# Designing a minibinder against a Rhizobium etli dehydratase

The starting design is a 70-residue minibinder that sets a helix and an edge strand against its target, a putative pterin-4-alpha-carbinolamine dehydratase from Rhizobium etli. All structures and binding effects here are model predictions, not experimental findings.

Target sequence: MKSERLERTAVEAELAGLAGWALNDAASSISKTFKFSNFIEAFGFMTEAAITAEKLNHHPEWFNVYSRVDVTLNTHDAGGLTELDFKLARAMEKAAARRLR

Starting design: SEEEKIRRASLLTYHLAPLAYPSMKNPRITYKREKYKDEDDDGEEDDVLRFTVFAKDGKKVARMELIFKL

Computed backbone of the complex, before any changes:
Amino acid sequence: MKSERLERTAVEAELAGLAGWALNDAASSISKTFKFSNFIEAFGFMTEAAITAEKLNHHPEWFNVYSRVDVTLNTHDAGGLTELDFKLARAMEKAAARRLR
Amino acid sequence: SEEEKIRRASLLTYHLAPLAYPSMKNPRITYKREKYKDEDDDGEEDDVLRFTVFAKDGKKVARMELIFKL
């Protein structure tokens, strides 16, 4: 699937369906901090998300410390955000929801 | 023991990295001992291992960092 950089209105429409994701000033990346009850849940989240990222051939920049995972998504070769970023964000929300009930 | 904690942290990182980046050429994995304190935390600094996993394939870049308490 070829992915082109989304215009700001499309980015804002995609963000309206996501809770807690922040757009940077340049509208070129989105980020969210996920907080889990312990490291095991955070690691499980990262494991599930990593499998989806590989399936999409689209990978996050992310940082795990203890029970927290900081995620930043962008599409480097598009110079901004594409629909793959939002596909991955939605998959991450599902993985997190399974662990935060 | 500290040695056992280092082995476990390495095992977890080396298991996760291939799942995250199997299609990217041989990700680079490094680690470093350091002190860590969350900016929002007024508690004491922790002794930690910071693992960095970096992979690049053309213009595709993947980066993951993992912090393990010693």

Binder strand 3 pairs with a target strand, with R63, E65 and I67 making backbone hydrogen bonds along target W62 and N64. From helix 1, binder L12 and L16 cover a largely nonpolar patch formed by target F39, F43, M46 and T47, and the following loop meets target E54.

Each step modifies the baseline, meaning the best design so far. Replacements are always in the binder, and target residues are labelled as such.

## 1. T30->S and A62->S

T30 in strand 1 has no stable target contact, while A62 in strand 3 rests on target H59. This binder is predicted to bind about as strongly as the baseline, which stays.

S62 keeps that contact and adds a hydrogen bond to the backbone of target P60. A20 loses its backbone bond to target H59, which may offset the gain.

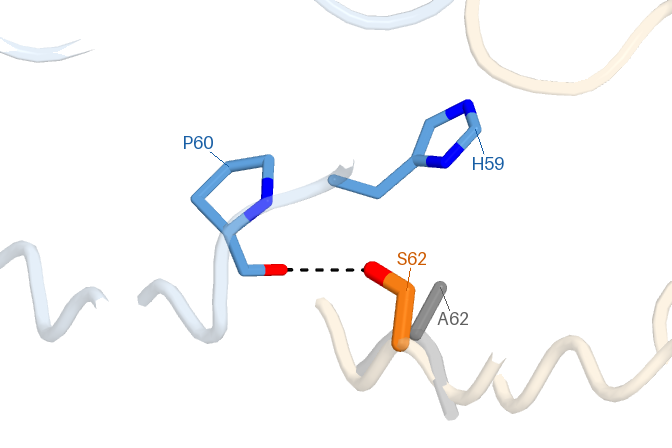
A62->S beside target H59 and P60, with the old side chain gray, the new one orange and target residues blue. The close-ups each come from a single predicted structure, whose polar contacts are dashed; only those that persist from model to model count as bonds in the text.

## 2. A20->Y and R63->W

A20 in helix 1 and R63 in strand 3 hydrogen-bond through their backbones to target H59 and W62, respectively. The pair's predicted affinity trails that of the baseline, and it is dropped.

No reliable bound arrangement emerges, so contacts cannot be assigned. Crowding by either large ring is a possible cause.

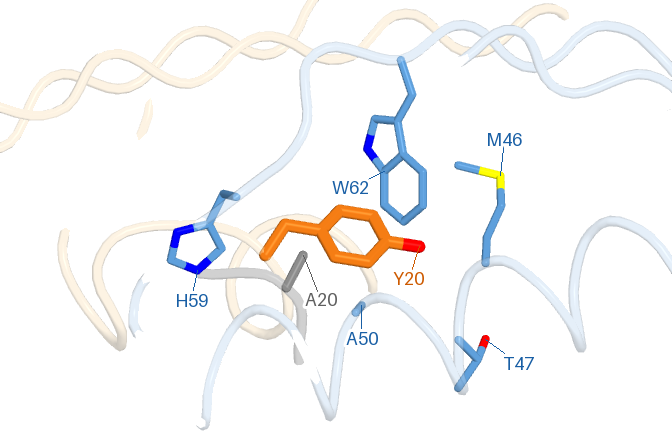
A20->Y with target M46, T47, A50, H59 and W62.

## 3. P18->Y and L66->Q

P18 in helix 1 makes no lasting contact, and L66 in strand 3 lies against target M46 and N64. The computed effect on binding is strongly favorable, and this becomes the baseline.

Q66 hydrogen-bonds to target N64, amide to amide. Y18 stays off the target, but L19 and A20 now reach target I51 and A50, respectively. The polar pairing may help, as may removing a proline from the helix; their shares cannot be separated.

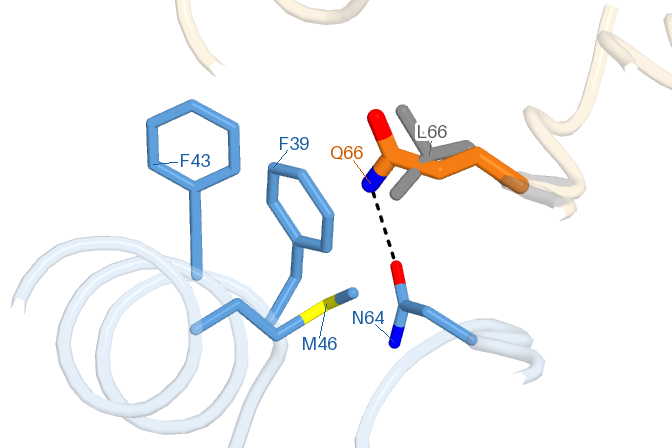
L66->Q among target F39, F43, M46 and N64.

## 4. E65->I and Q66->T

In strand 3, E65 pairs with the target backbone and lies over target F63, while Q66 bonds to target N64. This binder is expected to bind more weakly than the baseline and is set aside.

I65 preserves its position's contacts, but T66 only grazes target N64, probably being too short to reach it well. The salt bridge from D38 to target R68 also disappears.

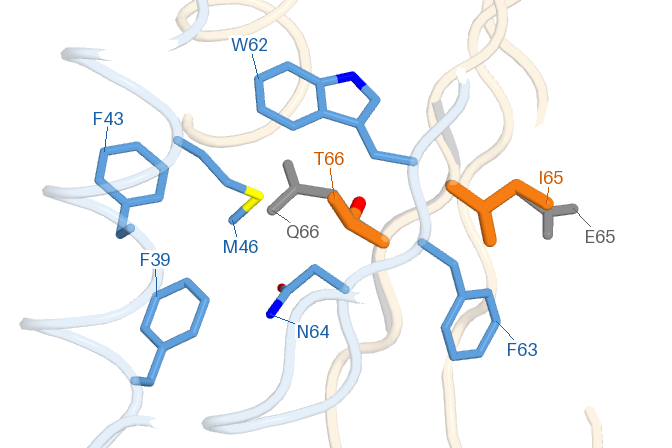
E65->I and Q66->T with target F39, F43, M46, W62, F63 and N64.

## 5. L16->A and A20->W

In helix 1, L16 covers target F43, M46 and T47; A20 touches target A50 and bonds to target H59. Modelled affinity falls below that of the baseline, which stands.

A16 retains only target F43. W20 spreads across the vacated patch to target W62 and hydrogen-bonds to target T47, yet H15, L19 and F68 lose contacts. The indole may fill this space at the expense of the surrounding fit.

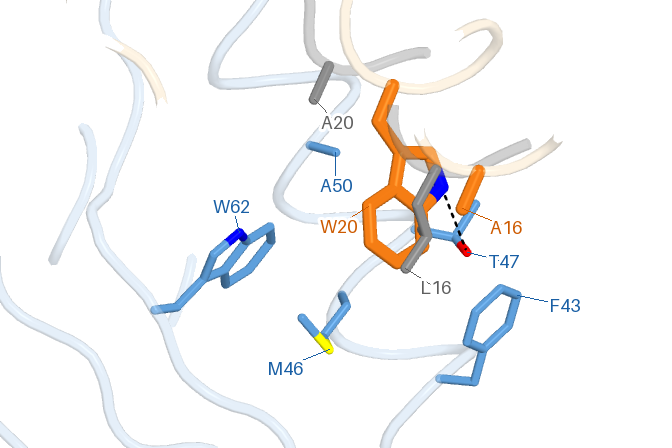
L16->A and A20->W against target F43, M46, T47, A50 and W62.

## 6. S1->G and A62->S

S1 at the N-terminus has no persistent contact, and A62 sits against target H59. The predicted effect is favorable for binding, and both replacements carry forward.

The S62 hydroxyl bonds to the backbone of target P60. Y21 gains a hydrogen bond to target W62, and S23 gains bonds to target E54 and N57. Serine plausibly supports this polar network, though its neutral showing in step 1 suggests that the background or the accompanying replacement matters.

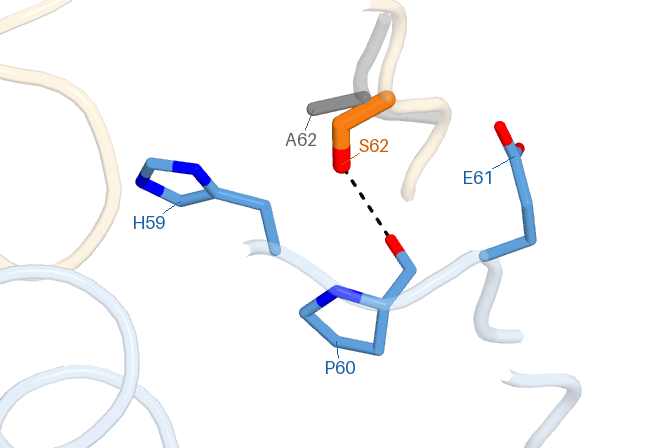
A62->S near target H59, P60 and E61.

## 7. Q66->R and I67->Y

Q66 bonds to target N64. Its strand neighbor I67 pairs with the same residue's backbone and touches target F63, V65 and Y66. This binder is predicted to bind far more weakly than the baseline and is discarded.

R66 still bonds to target N64 but brings a charged side chain against nonpolar target F39. Y67 keeps the backbone pairing while losing target F63 and Y66. Poorly accommodated charge or added bulk could explain the drop.

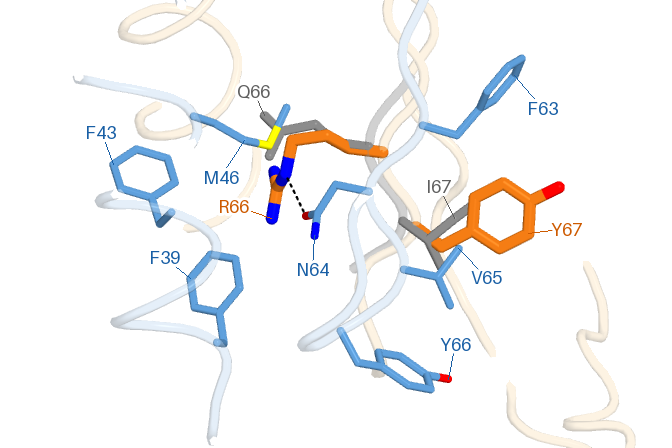
Q66->R and I67->Y with target F39, F63, N64, V65 and Y66.

## 8. P22->R and F54->E

P22, in the loop after helix 1, leans on target E54. Binder F54 in strand 2 has no regular target contact. The pair's computed affinity exceeds that of the baseline, so both are adopted.

R22 likewise leans on target E54, and binder E54 stays out of the interface. The contacts do not explain the gain. Positive charge near the target glutamate could help, but no salt bridge appears.

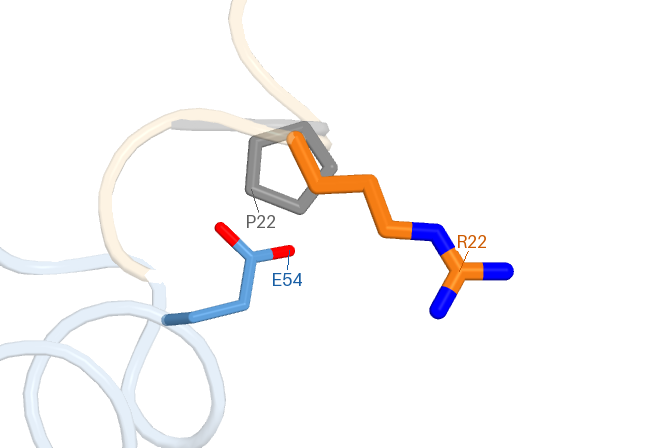
P22->R beside target E54.

## 9. H15->V and E65->V

H15 in helix 1 touches target F43, and E65 lies over target F63 within the strand pairing. The modelled effect on binding is neutral, leaving the baseline unchanged.

V15 loses hold of the target, while V65 keeps both the packing and the backbone bonds to target W62 and N64. Those bonds need no particular side chain, which may explain the tolerance for valine.

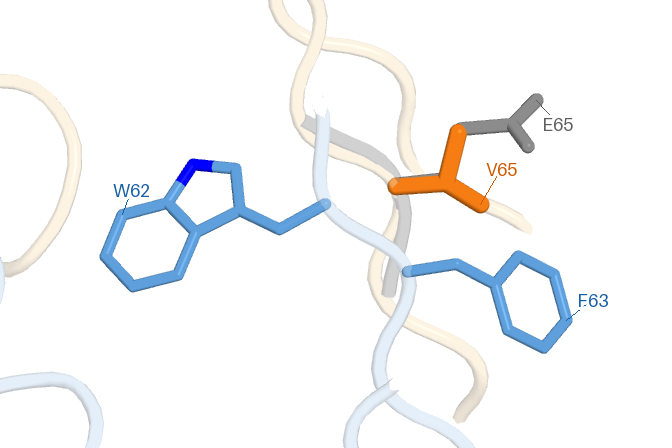
E65->V by target W62 and F63.

## 10. R22->N and R63->L

R22 rests on target E54, and R63 makes backbone hydrogen bonds to target E61 and W62. This binder is expected to bind about as well as the baseline, which is retained.

N22 adds a backbone bond to target E54. L63 keeps the pairing with target W62 but loses the bond to target E61. Neither arginine seems essential, although a gain and a loss could be cancelling.

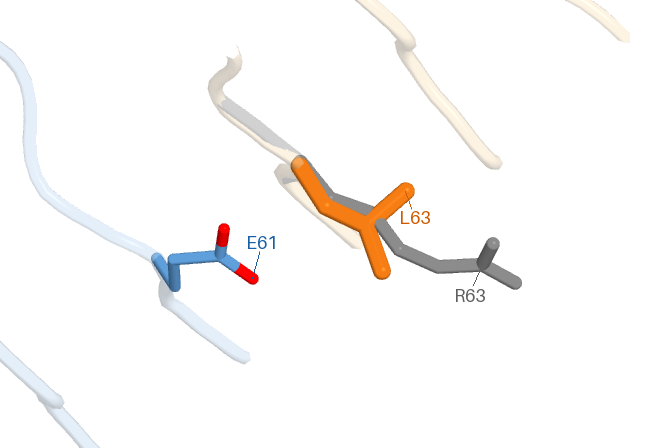
R63->L next to target E61.

## 11. H15->Y and L16->Q

Both helix residues touch target F43, and L16 also reaches target M46 and T47. Predicted affinity roughly equals that of the baseline, so neither replacement is kept.

Y15 and Q16 remain on target F43, and Q16 hydrogen-bonds to that residue's backbone and to target T47. These polar bonds may compensate for the nonpolar packing that leucine supplies.

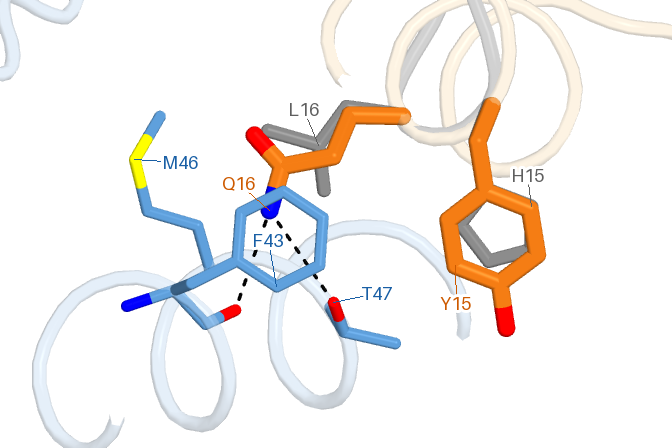
H15->Y and L16->Q over target F43, M46 and T47.

## 12. L19->R and R22->K

L19 in helix 1 lies on target I51, and R22 on target E54. The pair is computed to be neutral for binding, and the baseline holds.

Both contacts survive. The long aliphatic stem of arginine can probably stand in for leucine, while lysine conserves the loop's charge. D38 loses its salt bridge to target R68 as binder E39 forms one with target K35.

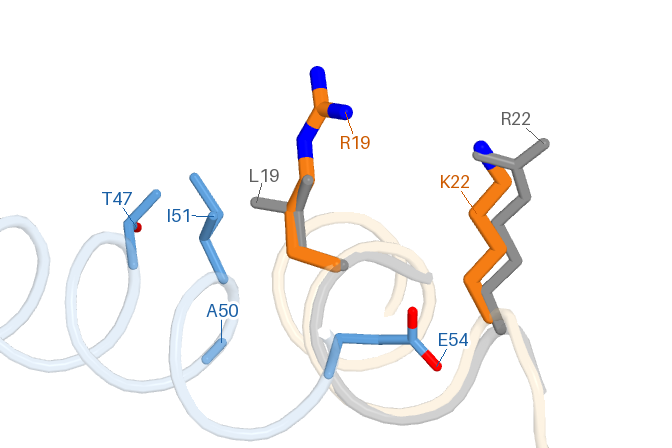
L19->R and R22->K along target T47, A50, I51 and E54.

## 13. Y14->F and S62->A

Y14 in helix 1 has no stable contact; S62 touches target H59 and bonds to the backbone of target P60. This binder is modelled as binding much more weakly than the baseline and is dropped.

A62 keeps only the packing, and the bonds from Y21 to target W62 and S23 to target N57 vanish. This mirrors step 6 and points to the serine hydroxyl. F14 stays off the target, but an effect within the binder cannot be excluded.

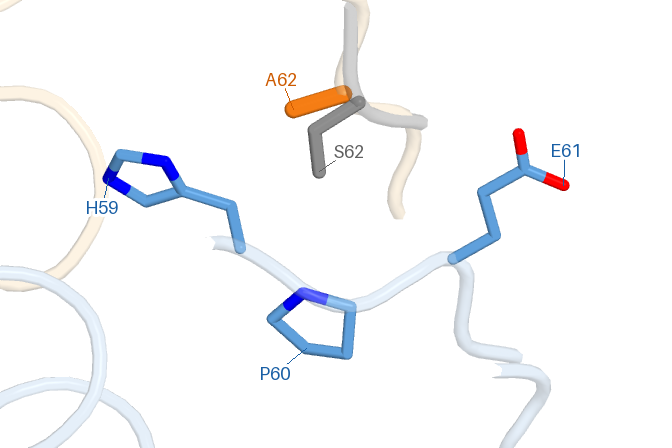
S62->A near target H59, P60 and E61.

## 14. Y21->N and M24->Y

Y21 at the end of helix 1 and M24 in the next loop both contact target H59, and Y21 also bonds to target W62. Expected affinity trails that of the baseline, which remains.

Y24 touches and hydrogen-bonds to target H59, but N21 merely brushes the target, and S62 loses its bond to target P60. Asparagine probably lacks the reach and ring surface to substitute for tyrosine here.

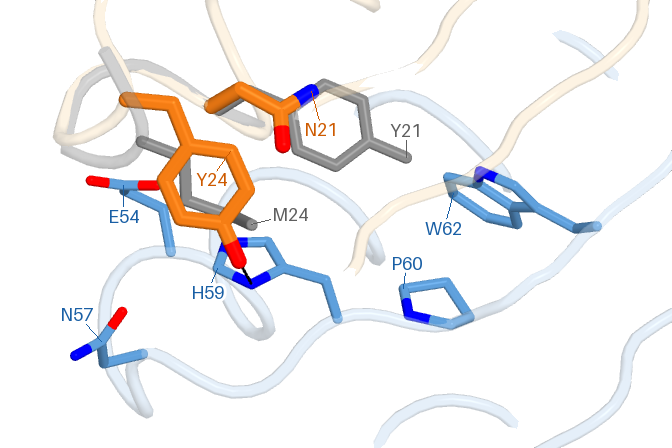
Y21->N and M24->Y with target E54, N57, H59, P60 and W62.

## 15. L19->F and R50->M

L19 sits on target I51, while R50 in strand 2 only skims target F63. The predicted effect is unfavorable for binding, and the pair is not kept.

F19 and M50 make much the same contacts, so the cause is unclear. Elsewhere, D38 loses its salt bridge to target R68 and R63 its bond to target E61, suggesting an indirect disturbance.

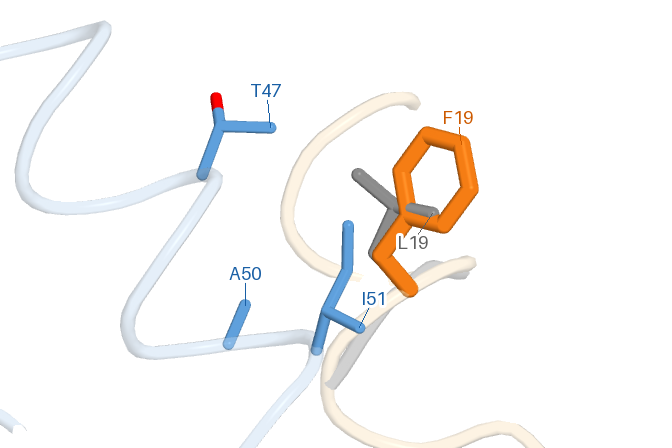
L19->F against target T47, A50 and I51.

## 16. Y18->R and Q66->N

Y18 in helix 1 has no lasting target contact, and Q66 bonds to target N64. This binder is computed to bind far more weakly than the baseline and is set aside.

The binder shifts on the target. N66 meets target Y66 instead of target N64, R18 remains uninvolved, and Y21 and S23 lose hydrogen bonds. The shorter amide may fail to span the gap, though both positions from step 3 change together again.

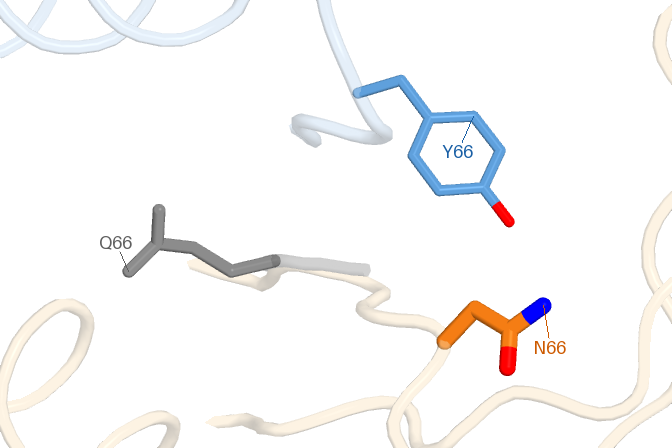
Q66->N beside target Y66, with the old binder overlaid on the new pose.

## 17. R22->G and S23->G

In the loop, R22 touches target E54, and S23 hydrogen-bonds to target E54 and N57. The glycines confer a lower predicted affinity than the baseline's, and neither carries forward.

G22 hardly reaches target E54, and G23 keeps only the backbone bond to it. Losing the serine hydroxyl and loosening the loop are both plausible costs.

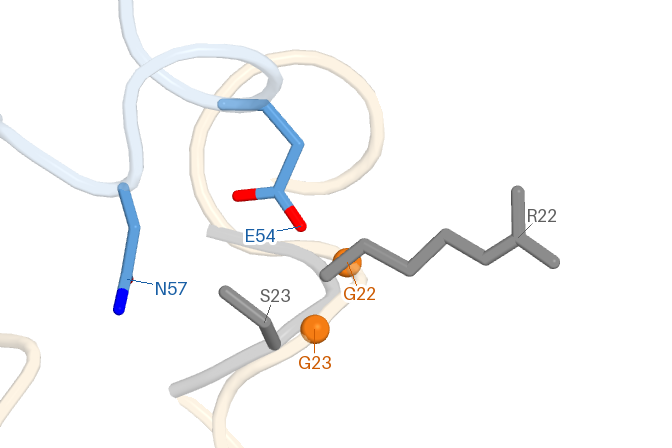
R22->G and S23->G by target E54 and N57.

## 18. S62->R and Q66->N

In strand 3, S62 engages target H59 and P60, and Q66 bonds to target N64. The modelled effect on binding is unfavorable, so the baseline stays.

R62 bonds to target H59 and N74 but gives up target P60, while N66 scarcely touches target M46 and N64. L16 and L19 also lose contacts. As in step 16, asparagine seems too short, and arginine's own effect is unresolved.

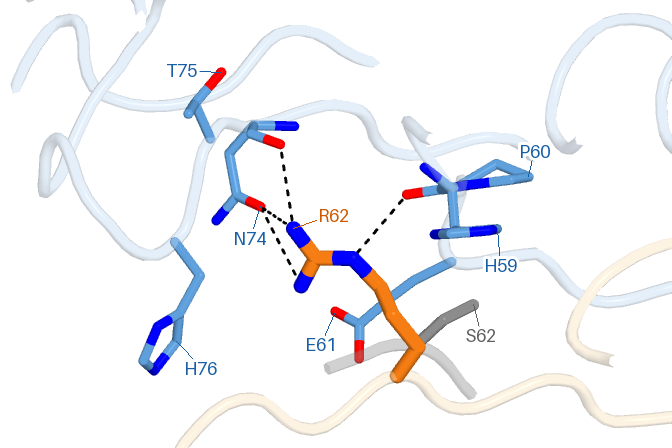
S62->R among target H59, P60, E61, N74, T75 and H76.

## The resulting design

The best design is the baseline set in step 8, which is predicted to bind far better than the start. It carries S1->G, P18->Y, P22->R, F54->E, A62->S and L66->Q.

Final design: GEEEKIRRASLLTYHLAYLAYRSMKNPRITYKREKYKDEDDDGEEDDVLRFTVEAKDGKKVSRMEQIFKL

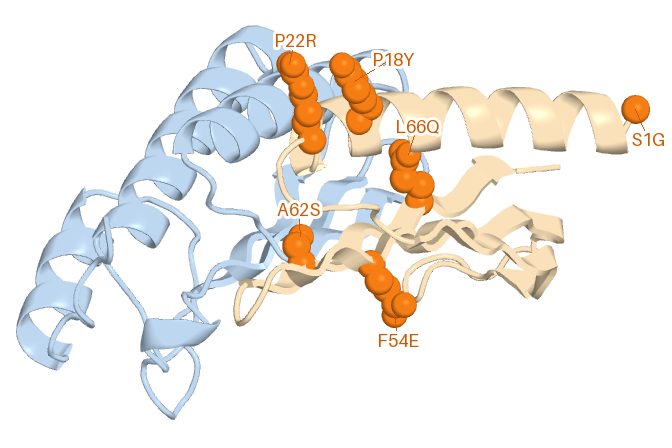
The whole final complex, with the target pale blue, the binder pale orange and side chains that differ from the start as orange spheres.

## What this target wants from a binder

The predictions favor an edge strand paired with target W62 and N64 through binder positions 63, 65 and 67. On it, they prefer a small hydroxyl at 62 for the backbone of target P60, and a neutral amide of glutamine's length at 66 for target N64. Nonpolar M64, I67 and F68 supply the surrounding packing.

On the helix, the favored arrangement has L12 and L16 over the patch around target F43, a small residue at 20, and tyrosine at 21 reaching target H59 and W62. S23 ties the following loop to target E54 and N57. Binder positions 15, 16, 19, 22, 63 and 65 tolerate some alternatives, including glutamine at 16.

Designs fare worse in the predictions with large rings at 19, 20 or 67, asparagine at 21, glycines at 22 and 23, loss of serine at 62, or a shorter or positively charged residue at 66. Because replacements come in pairs, each preference for a single position remains an inference.